# Editing a nanobody against YunG

The target is the protein YunG, or possibly one domain of it. Its site is mostly helical, drawing on both ends of the chain, a central helix and nearby loops.

Target sequence: MTADFATPYVLYESLKSAWSSESSASWSTENPAKGQCSVTSLIVQDIFGGSILKTKTYGGTHFYNLIDGVRWDMTVSQFDRPIPFEDKPTTRDEAMADTSEPQYQALRYRLGI

Starting nanobody (VHH) sequence: EVQLVESGGGLVKPGGSLRLSCAASGFDGPFNIMAWFRQAPGKEREFVSAISINGFTNYADSVKGRFTISRDNAKNSLYLQMNSLRAEDTAVYYCAALRISTGSRAKAYWGQGTLVTVSS

Co-folded model of the target and the binder:
């Protein structure tokens, strides 16, 4: 159990340098996770499996992950205040529609996957 | 079996330098991500730096400008050049590697650690 959480930690630290303007137009050095939630949720699902969840936020639909019954939100740092975690099921197709194939491939490349 | 073995730790005075190495064996291809973490006595393990197979790096704020991470994909090796060392850098340093493969969940591997002591 604890080893599984250590693996996401390594990935999360790598994501902070892999997010770029190529994976989201909203990227900045001040908020590198901004706009990255859909593309990141796809990558997390690729790596760890599980399902994708969504919730409504003041910035629109926010995507994140459910892995072995545990919520994983690798991009929550983009928000300057708490968000409601409604944990609504969604699909890979819906998350992909919120980004693009070039943006998805850009994040994969910078992660080395 | 995948093994990560760190070396290069030791005793150094404040302001000094050390170079850590991590040699990986038991895996033919390069790891997708390799990283350094450290743990001081009585504290939680903390992130130091990471580097992807394509050379993209990340550093904890506390080490930026002083530490440089690098890797040699052909040798499956990871390095950490530590300059301007401070007493607060005293810790056991761990090599970590993330392996991502088709059809299976990603897996992290950890070394046993190498001790760095920064003291007068």
């Amino acid at each position: 159990m604890t080893a599984d959480f250590a693996t996401p930690y390594v990935l999360y630290e790598s994501l902070k340098s892999a997010w770029s303007s190529e994976s989201s137009a909203s990227w900045s050095t001040e908020n590198p996770a901004k706009g990255q939630c859909s593309v990141t949720s796809l990558i997390v699902q690729d790596i760890f499996g599980g399902s994708i969840l969504k919730t409504k936020t003041y910035g629109g639909t926010h995507f994140y992950n459910l892995i072995d019954g545990v919520r994983w939100d690798m991009t929550v740092s983009q928000f300057d205040r708490p968000i409601p975690f409604e944990d609504k099921p969604t699909t890979r197709d819906e998350a992909m529609a919120d980004t693009s194939e070039p943006q998805y491939q850009a994040l994969r490349y910078r992660l080395g996957i | 079996e995948v093994q990560l073995v760190e070396s290069g730790g030791g005793l150094v005075k404040p302001g000094g330098s050390l170079r850590l190495s991590c040699a990986a064996s038991g895996f033919d291809g390069p790891f997708n991500i390799m990283a350094w973490f450290r743990q001081a006595p009585g504290k939680e393990r903390e992130f130091v730096s990471a580097i992807s197979i394509n050379g993209f790096t990340n550093y904890a704020d506390s080490v930026k400008g002083r530490f440089t991470i690098s890797r040699d994909n052909a040798k499956n090796s990871l390095y950490l050049q530590m300059n301007s060392l401070r007493a607060e850098d005293t810790a056991v340093y761990y090599c970590a590697a993330l392996r991502i493969s088709t059809g299976s969940r990603a897996k992290a591997y950890w070394g046993q650690g190498t001790l760095v002591t920064v003291s007068s």

All structures and outcomes here are computed, not measured in the lab. Residues are numbered sequentially along each chain, without an antibody scheme. Each round edits the running best, initially the starting nanobody, within its binding loops, CDR1 to CDR3.

## Round 1

Are N54M and A106I together expected to enhance or reduce affinity?

Prediction: Reduce it greatly. Neither is kept.

Beforehand, Asn54 in CDR2 hydrogen-bonds to the backbone of target Tyr109, and Ala106 in CDR3 pairs backbone to backbone with target Ile47. The variant cannot be placed reliably on YunG, so contacts cannot show which edit is responsible.

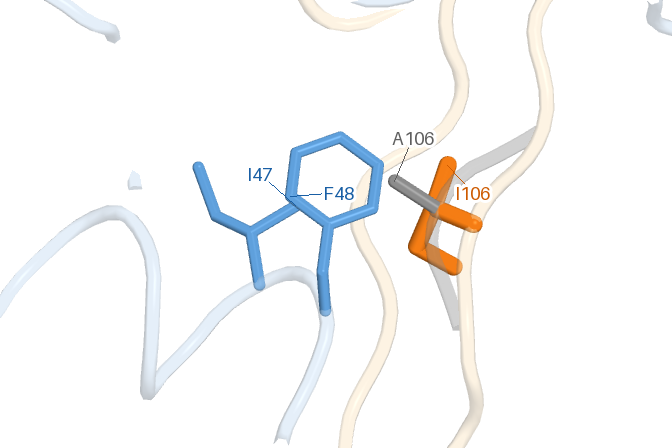
A106I beside target Ile47 and Phe48, with the old side chain gray, the new one orange and target residues blue. Dashes in these pictures mark polar contacts in a single prediction; the text goes by what most predictions agree on, which may be fewer bonds.

## Round 2

What is the expected affinity change for I100D?

Prediction: A decrease. Ile100 stays.

Ile100 in CDR3 rests against target Ile47 and Ile113, whereas aspartate reaches only Ile113. A charged group probably sits poorly beside these hydrocarbon side chains.

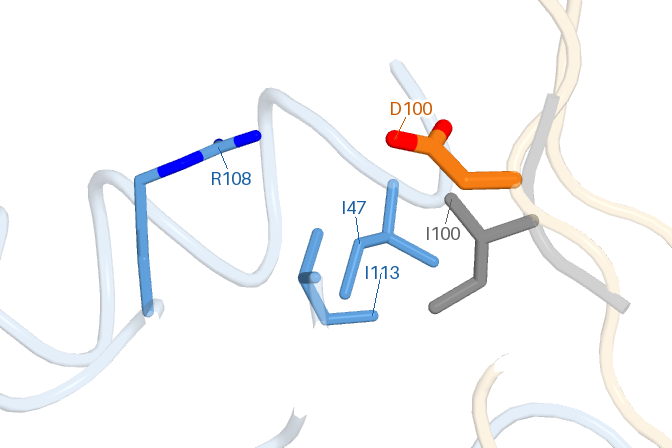
I100D with target Ile47, Arg108 and Ile113.

## Round 3

Is the variant with S52T and A108L predicted to lose or gain affinity?

Prediction: It gains a great deal and becomes the running best.

In CDR2, Thr52 keeps serine's hydrogen bond to the backbone of target Arg110 and adds contact with target Leu111. In CDR3, Ala108 meets only target Thr7; leucine gives up a backbone hydrogen bond there but spans Ala6, Thr7 and Val10. Both edits plausibly bury more nonpolar surface, though their shares cannot be separated.

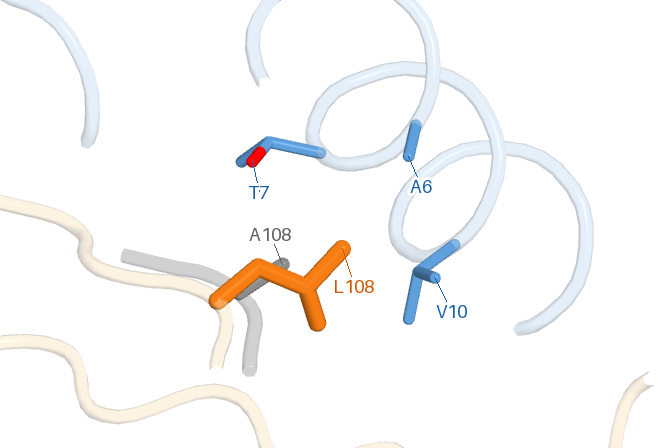
A108L with target Ala6, Thr7 and Val10.

## Round 4

What do N58H and A106M do to the modelled interaction?

Prediction: They loosen it and are dropped.

Asn58 in CDR2 hydrogen-bonds to the backbone and side chain of target Glu13; histidine instead lies against target Lys16 and Ser17. Met106 extends alanine's contact with target Phe48 to Thr7 and Leu11. The binder shifts, and its Thr52 loses the bond to target Arg110. The lost hydrogen bonds may outweigh the added packing.

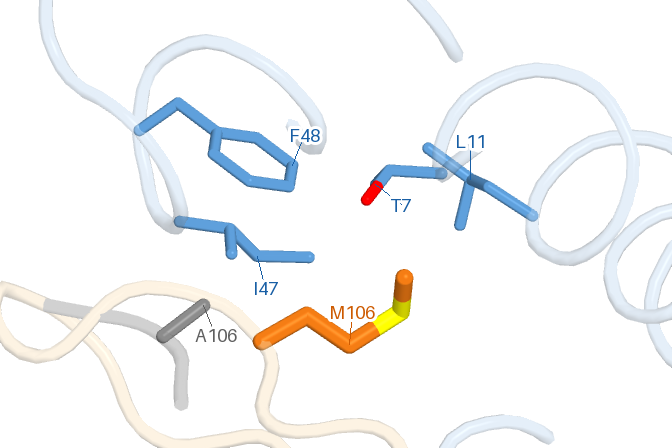
A106M with target Thr7, Leu11, Ile47 and Phe48.

## Round 5

What would you expect F56Y and L108V to do to binding strength?

Prediction: Probably weaken it sharply. Neither is kept.

Tyr56 in CDR2 contacts target Tyr109 and Arg110, just as phenylalanine does. Val108 retains target Thr7 but loses Ala6 and Val10. Valine's shorter reach is a likely cause, although the tyrosine hydroxyl may also carry a cost.

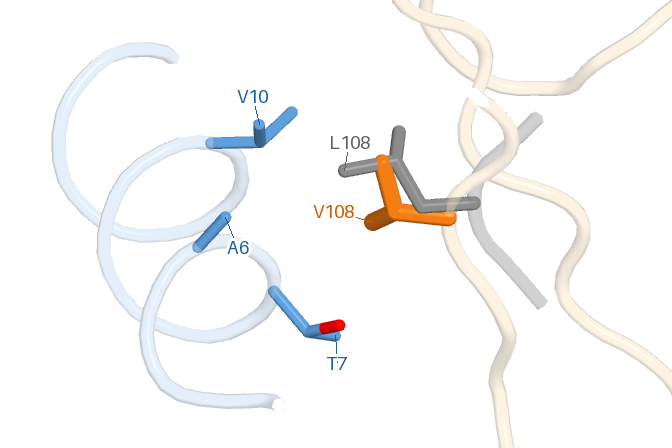
L108V with target Ala6, Thr7 and Val10.

## Round 6

Are L98I and L108G expected to enhance or reduce affinity?

Prediction: Reduce it greatly. Both are discarded.

Ile98 in CDR3 sits against target Thr7 and Val10, which Leu98 only grazes. Gly108 makes a backbone hydrogen bond to target Thr7 but loses all of leucine's packing, and the binder moves. This again suggests that position 108 needs nonpolar bulk.

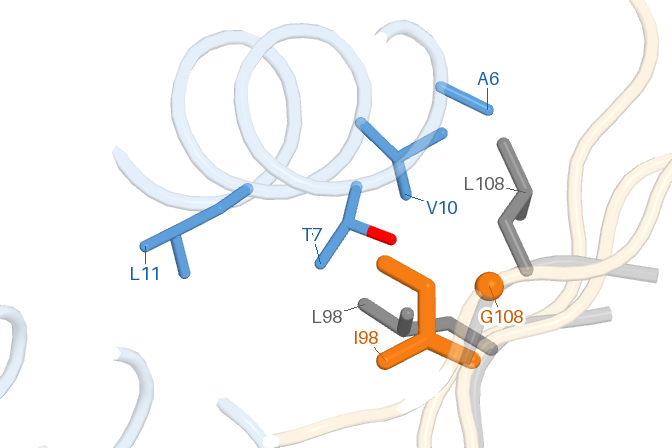
L108G and L98I with target Ala6, Thr7, Val10 and Leu11.

## Round 7

What affinity change is expected for T52D?

Prediction: A large decrease. Thr52 stays.

Aspartate loses threonine's hydrogen bond to the backbone of target Arg110 and its contact with Leu111. The binder repositions, and its Asn54 and Phe56 stop resting on target Tyr109. A likely reason is that a carboxylate, unlike a hydroxyl, cannot donate a hydrogen bond and is costly to bury.

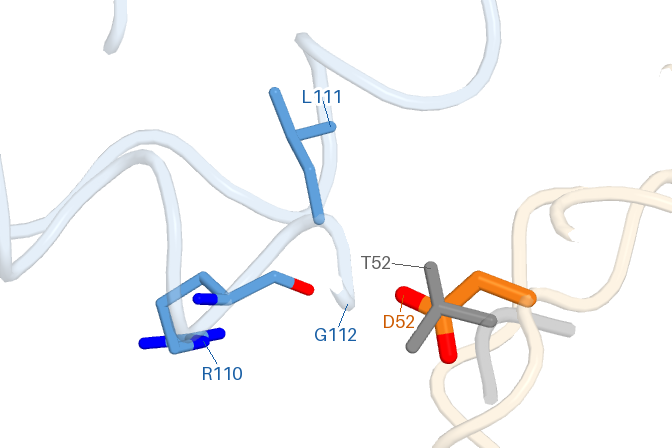
T52D with target Arg110, Leu111 and Gly112.

## Round 8

Does the variant with F56D and S104Y lose or gain predicted affinity?

Prediction: It loses heavily and is set aside.

Asp56 forms a salt bridge with target Arg110, replacing the ring's packing against Tyr109 and Arg110. In CDR3, Ser104 hydrogen-bonds to the backbone of target Gln45 and Asp46; tyrosine instead leans on Asp46 and Ile47. Binder Thr52 also loses its hydrogen bond. The new charge pair apparently cannot repay these losses.

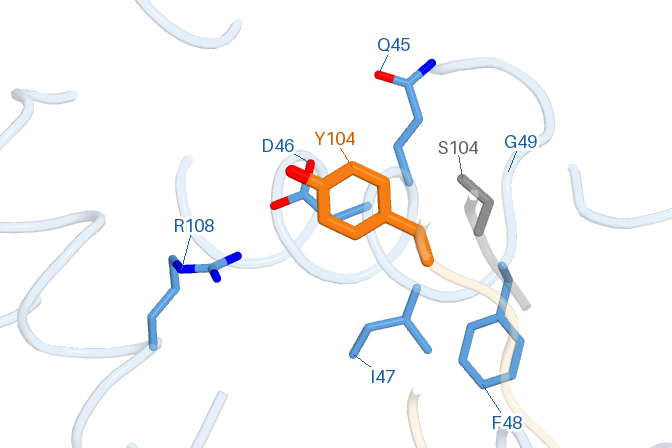
S104Y with target Gln45, Asp46, Ile47 and Phe48.

## Round 9

What does L98F do to the computed interaction?

Prediction: It loosens it. Leu98 stays.

Leucine only brushes target Thr7 and Val10, while phenylalanine presses against target Thr7, Ile47 and Phe48. These added contacts do not explain the decline.

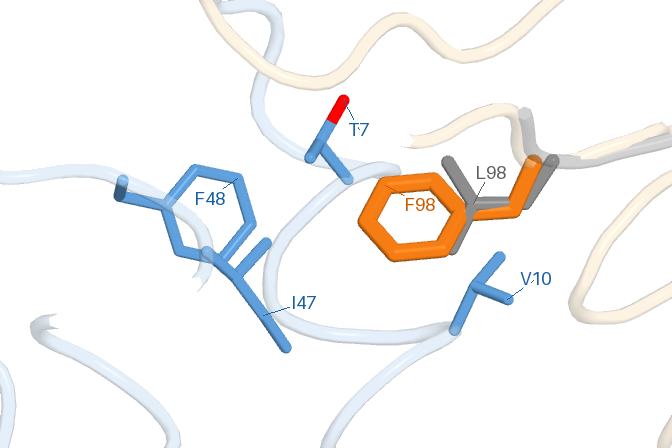
L98F with target Thr7, Val10, Ile47 and Phe48.

## Round 10

How would you expect T52W and L98F to affect binding strength?

Prediction: Probably weaken it severely. Neither is kept.

No dependable binding arrangement emerges. L98F alone is already unfavorable, and the larger drop here suggests that tryptophan is too big for the spot where Thr52 meets target Arg110 and Leu111.

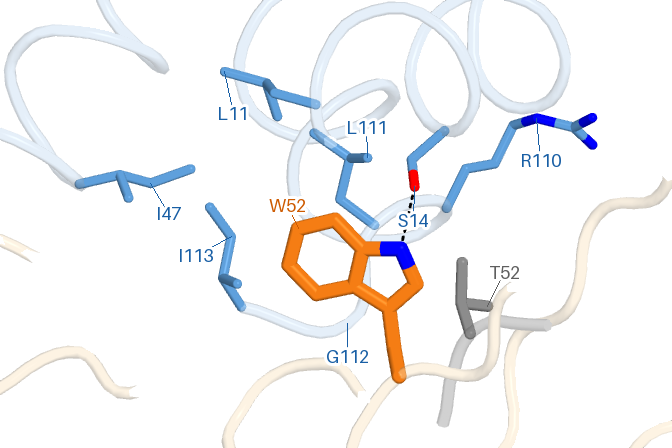
T52W with target Ser14, Arg110, Leu111 and Gly112.

## Round 11

Are L98Q and R105Y expected to enhance or reduce affinity?

Prediction: Reduce it greatly. Both are dropped.

In the running best, Leu98 skims target Thr7 and Val10, and Arg105, also in CDR3, skims target Ile47. The variant's placement is too uncertain to read, and such light starting contacts leave the loss unexplained.

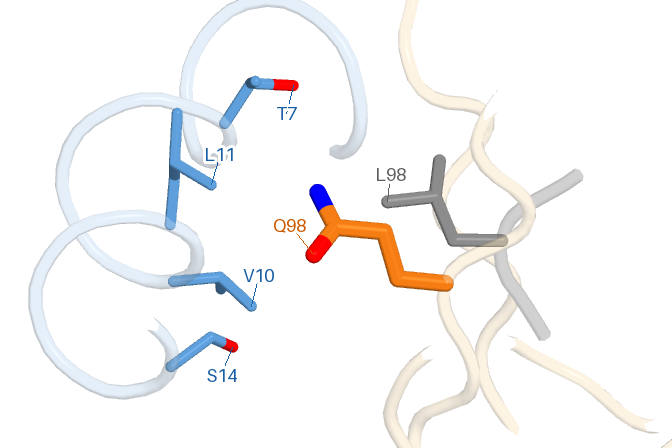
L98Q with target Thr7, Val10, Leu11 and Ser14.

## Round 12

What is the expected affinity change for T57S with A106L?

Prediction: None to speak of. The running best stands.

In CDR2, Ser57 lacks the hydrogen bond that Thr57's backbone makes to target Ser17. Leu106 adds target Thr7 and Ile47 to alanine's Phe48 contact, while binder Leu108 loses target Val10. Gains and losses may cancel.

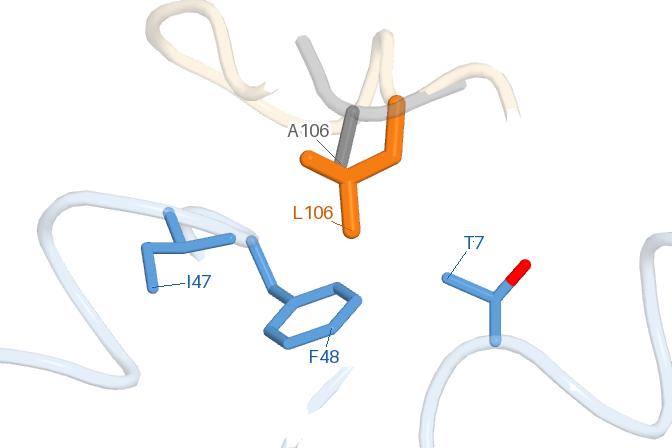
A106L with target Thr7, Ile47 and Phe48.

## Round 13

Is the variant with I33L and F56W predicted to lose or gain affinity?

Prediction: It loses a great deal and is discarded.

Beforehand, Ile33 in CDR1 touches target Val10, and Phe56 lies on target Tyr109 and Arg110. Both replacements remain hydrophobic, yet no trustworthy complex results. Shape may matter at either position.

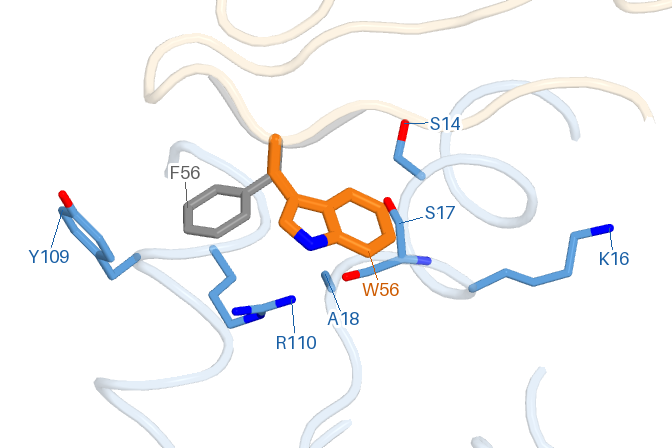
F56W, with the variant laid onto the earlier design's pose, near target Ser17, Tyr109 and Arg110.

## Round 14

What does A106P do to the modelled interaction?

Prediction: It tightens it and joins the running best.

Where alanine contacts target Phe48, proline also reaches Thr7 and Ile47, and binder Arg105 forms a salt bridge with target Asp68. Leu106 reaches the same residues without net benefit, albeit alongside T57S, so proline's ring may also help by stiffening CDR3.

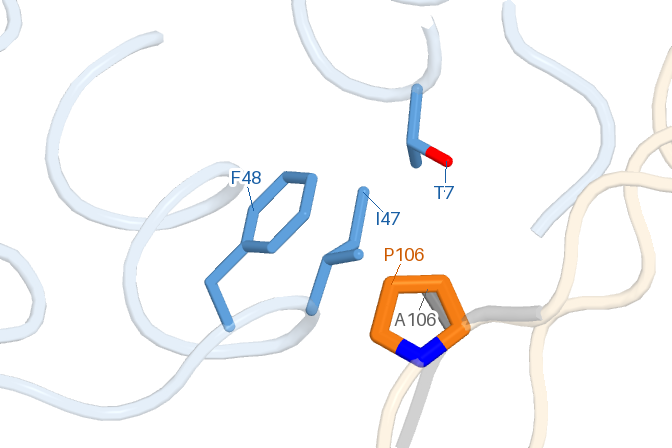
A106P with target Thr7, Ile47 and Phe48.

## Round 15

What would you expect Y109Q to do to binding strength, if anything?

Prediction: Probably nothing. The edit is not kept.

This Tyr109 is the binder's own, in CDR3. Neither it nor glutamine touches YunG consistently, which probably explains the tolerance.

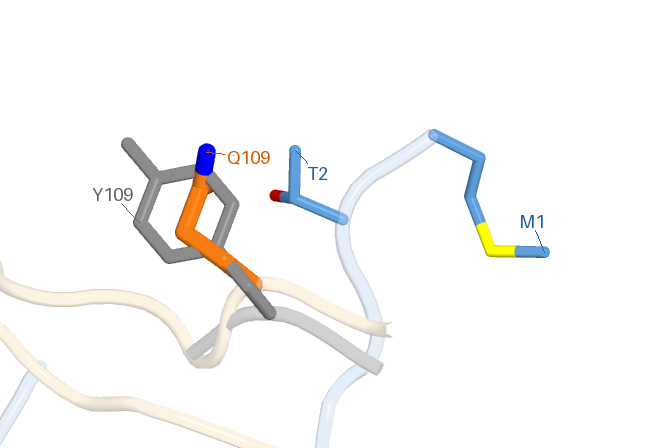
Binder edit Y109Q with target Met1 and Thr2.

## Round 16

Are I53L and T57A expected to enhance or reduce affinity?

Prediction: Enhance it. Both join the running best.

In CDR2, Leu53 only grazes target Gly112, which isoleucine rests against, and Ala57 loses the backbone hydrogen bond to target Ser17. These local losses do not explain the gain. It may be indirect: binder Asn32 and Thr52 gain packing against target Ile113 and Arg110, respectively, although other contacts disappear.

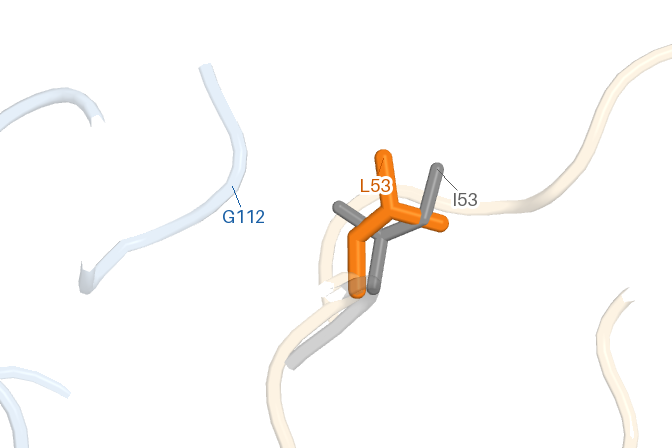
I53L with target Gly112.

## Round 17

What affinity change is expected for N54P with S104A?

Prediction: Essentially none. The running best stands.

Pro54 gives up asparagine's hydrogen bond to the backbone of target Tyr109 but contacts Tyr109, Arg110 and Gly112, perhaps an even trade. Ala104, like serine in the running best, only brushes target Ile47.

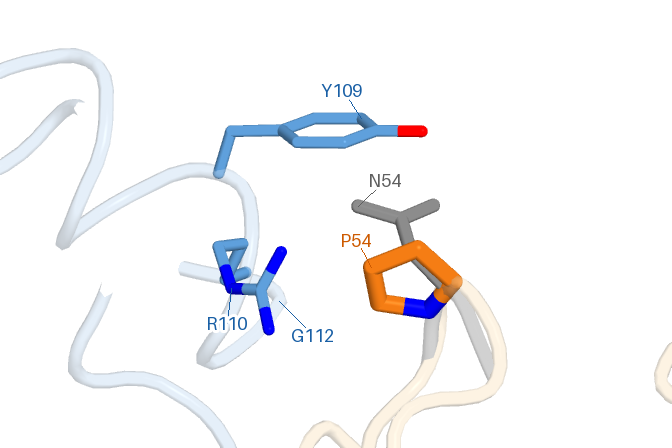
N54P with target Tyr109, Arg110 and Gly112.

## The resulting design

The overall best comes from round 16 and carries S52T, I53L, T57A, A106P and A108L. It is predicted to bind far better than the starting nanobody, with a confidently modelled interface.

Final sequence: EVQLVESGGGLVKPGGSLRLSCAASGFDGPFNIMAWFRQAPGKEREFVSAITLNGFANYADSVKGRFTISRDNAKNSLYLQMNSLRAEDTAVYYCAALRISTGSRPKLYWGQGTLVTVSS

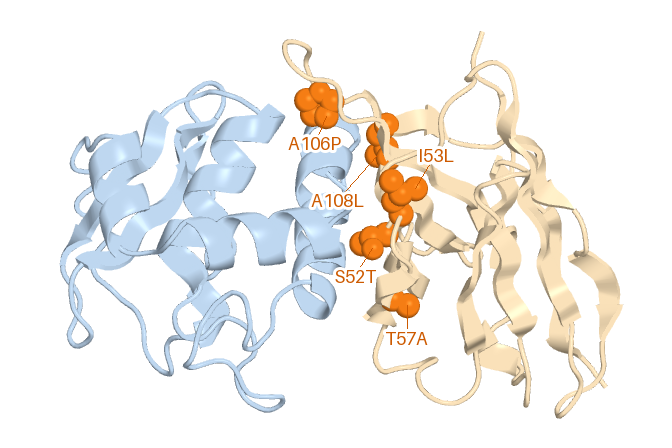
The whole final complex, with the target pale blue, the binder pale orange and side chains that differ from the start as orange spheres.

## What YunG wants from a binder

In CDR3, the predictions favor well-fitted nonpolar side chains: Leu108 across target Ala6, Thr7 and Val10; Pro106 against target Thr7, Ile47 and Phe48; and Ile100 against target Ile47 and Ile113.

In CDR2, they favor a small hydrogen-bond donor, Thr52, at the backbone of target Arg110. Paired edits suggest, less firmly, keeping Phe56 on target Tyr109 and Arg110 and Asn58 bonded to target Glu13. Binder Asn32 and framework Phe37 and Phe47 also line the interface but are untested.

The predictions disfavor aspartate at binder positions 52 and 100 and phenylalanine at 98. Variants that shrink Leu108, replace Phe56 or put tryptophan at 52 also fare badly, though each carries a second edit. Extra contacts or a new salt bridge do not guarantee better predicted binding, especially when existing packing and hydrogen bonds are lost in exchange.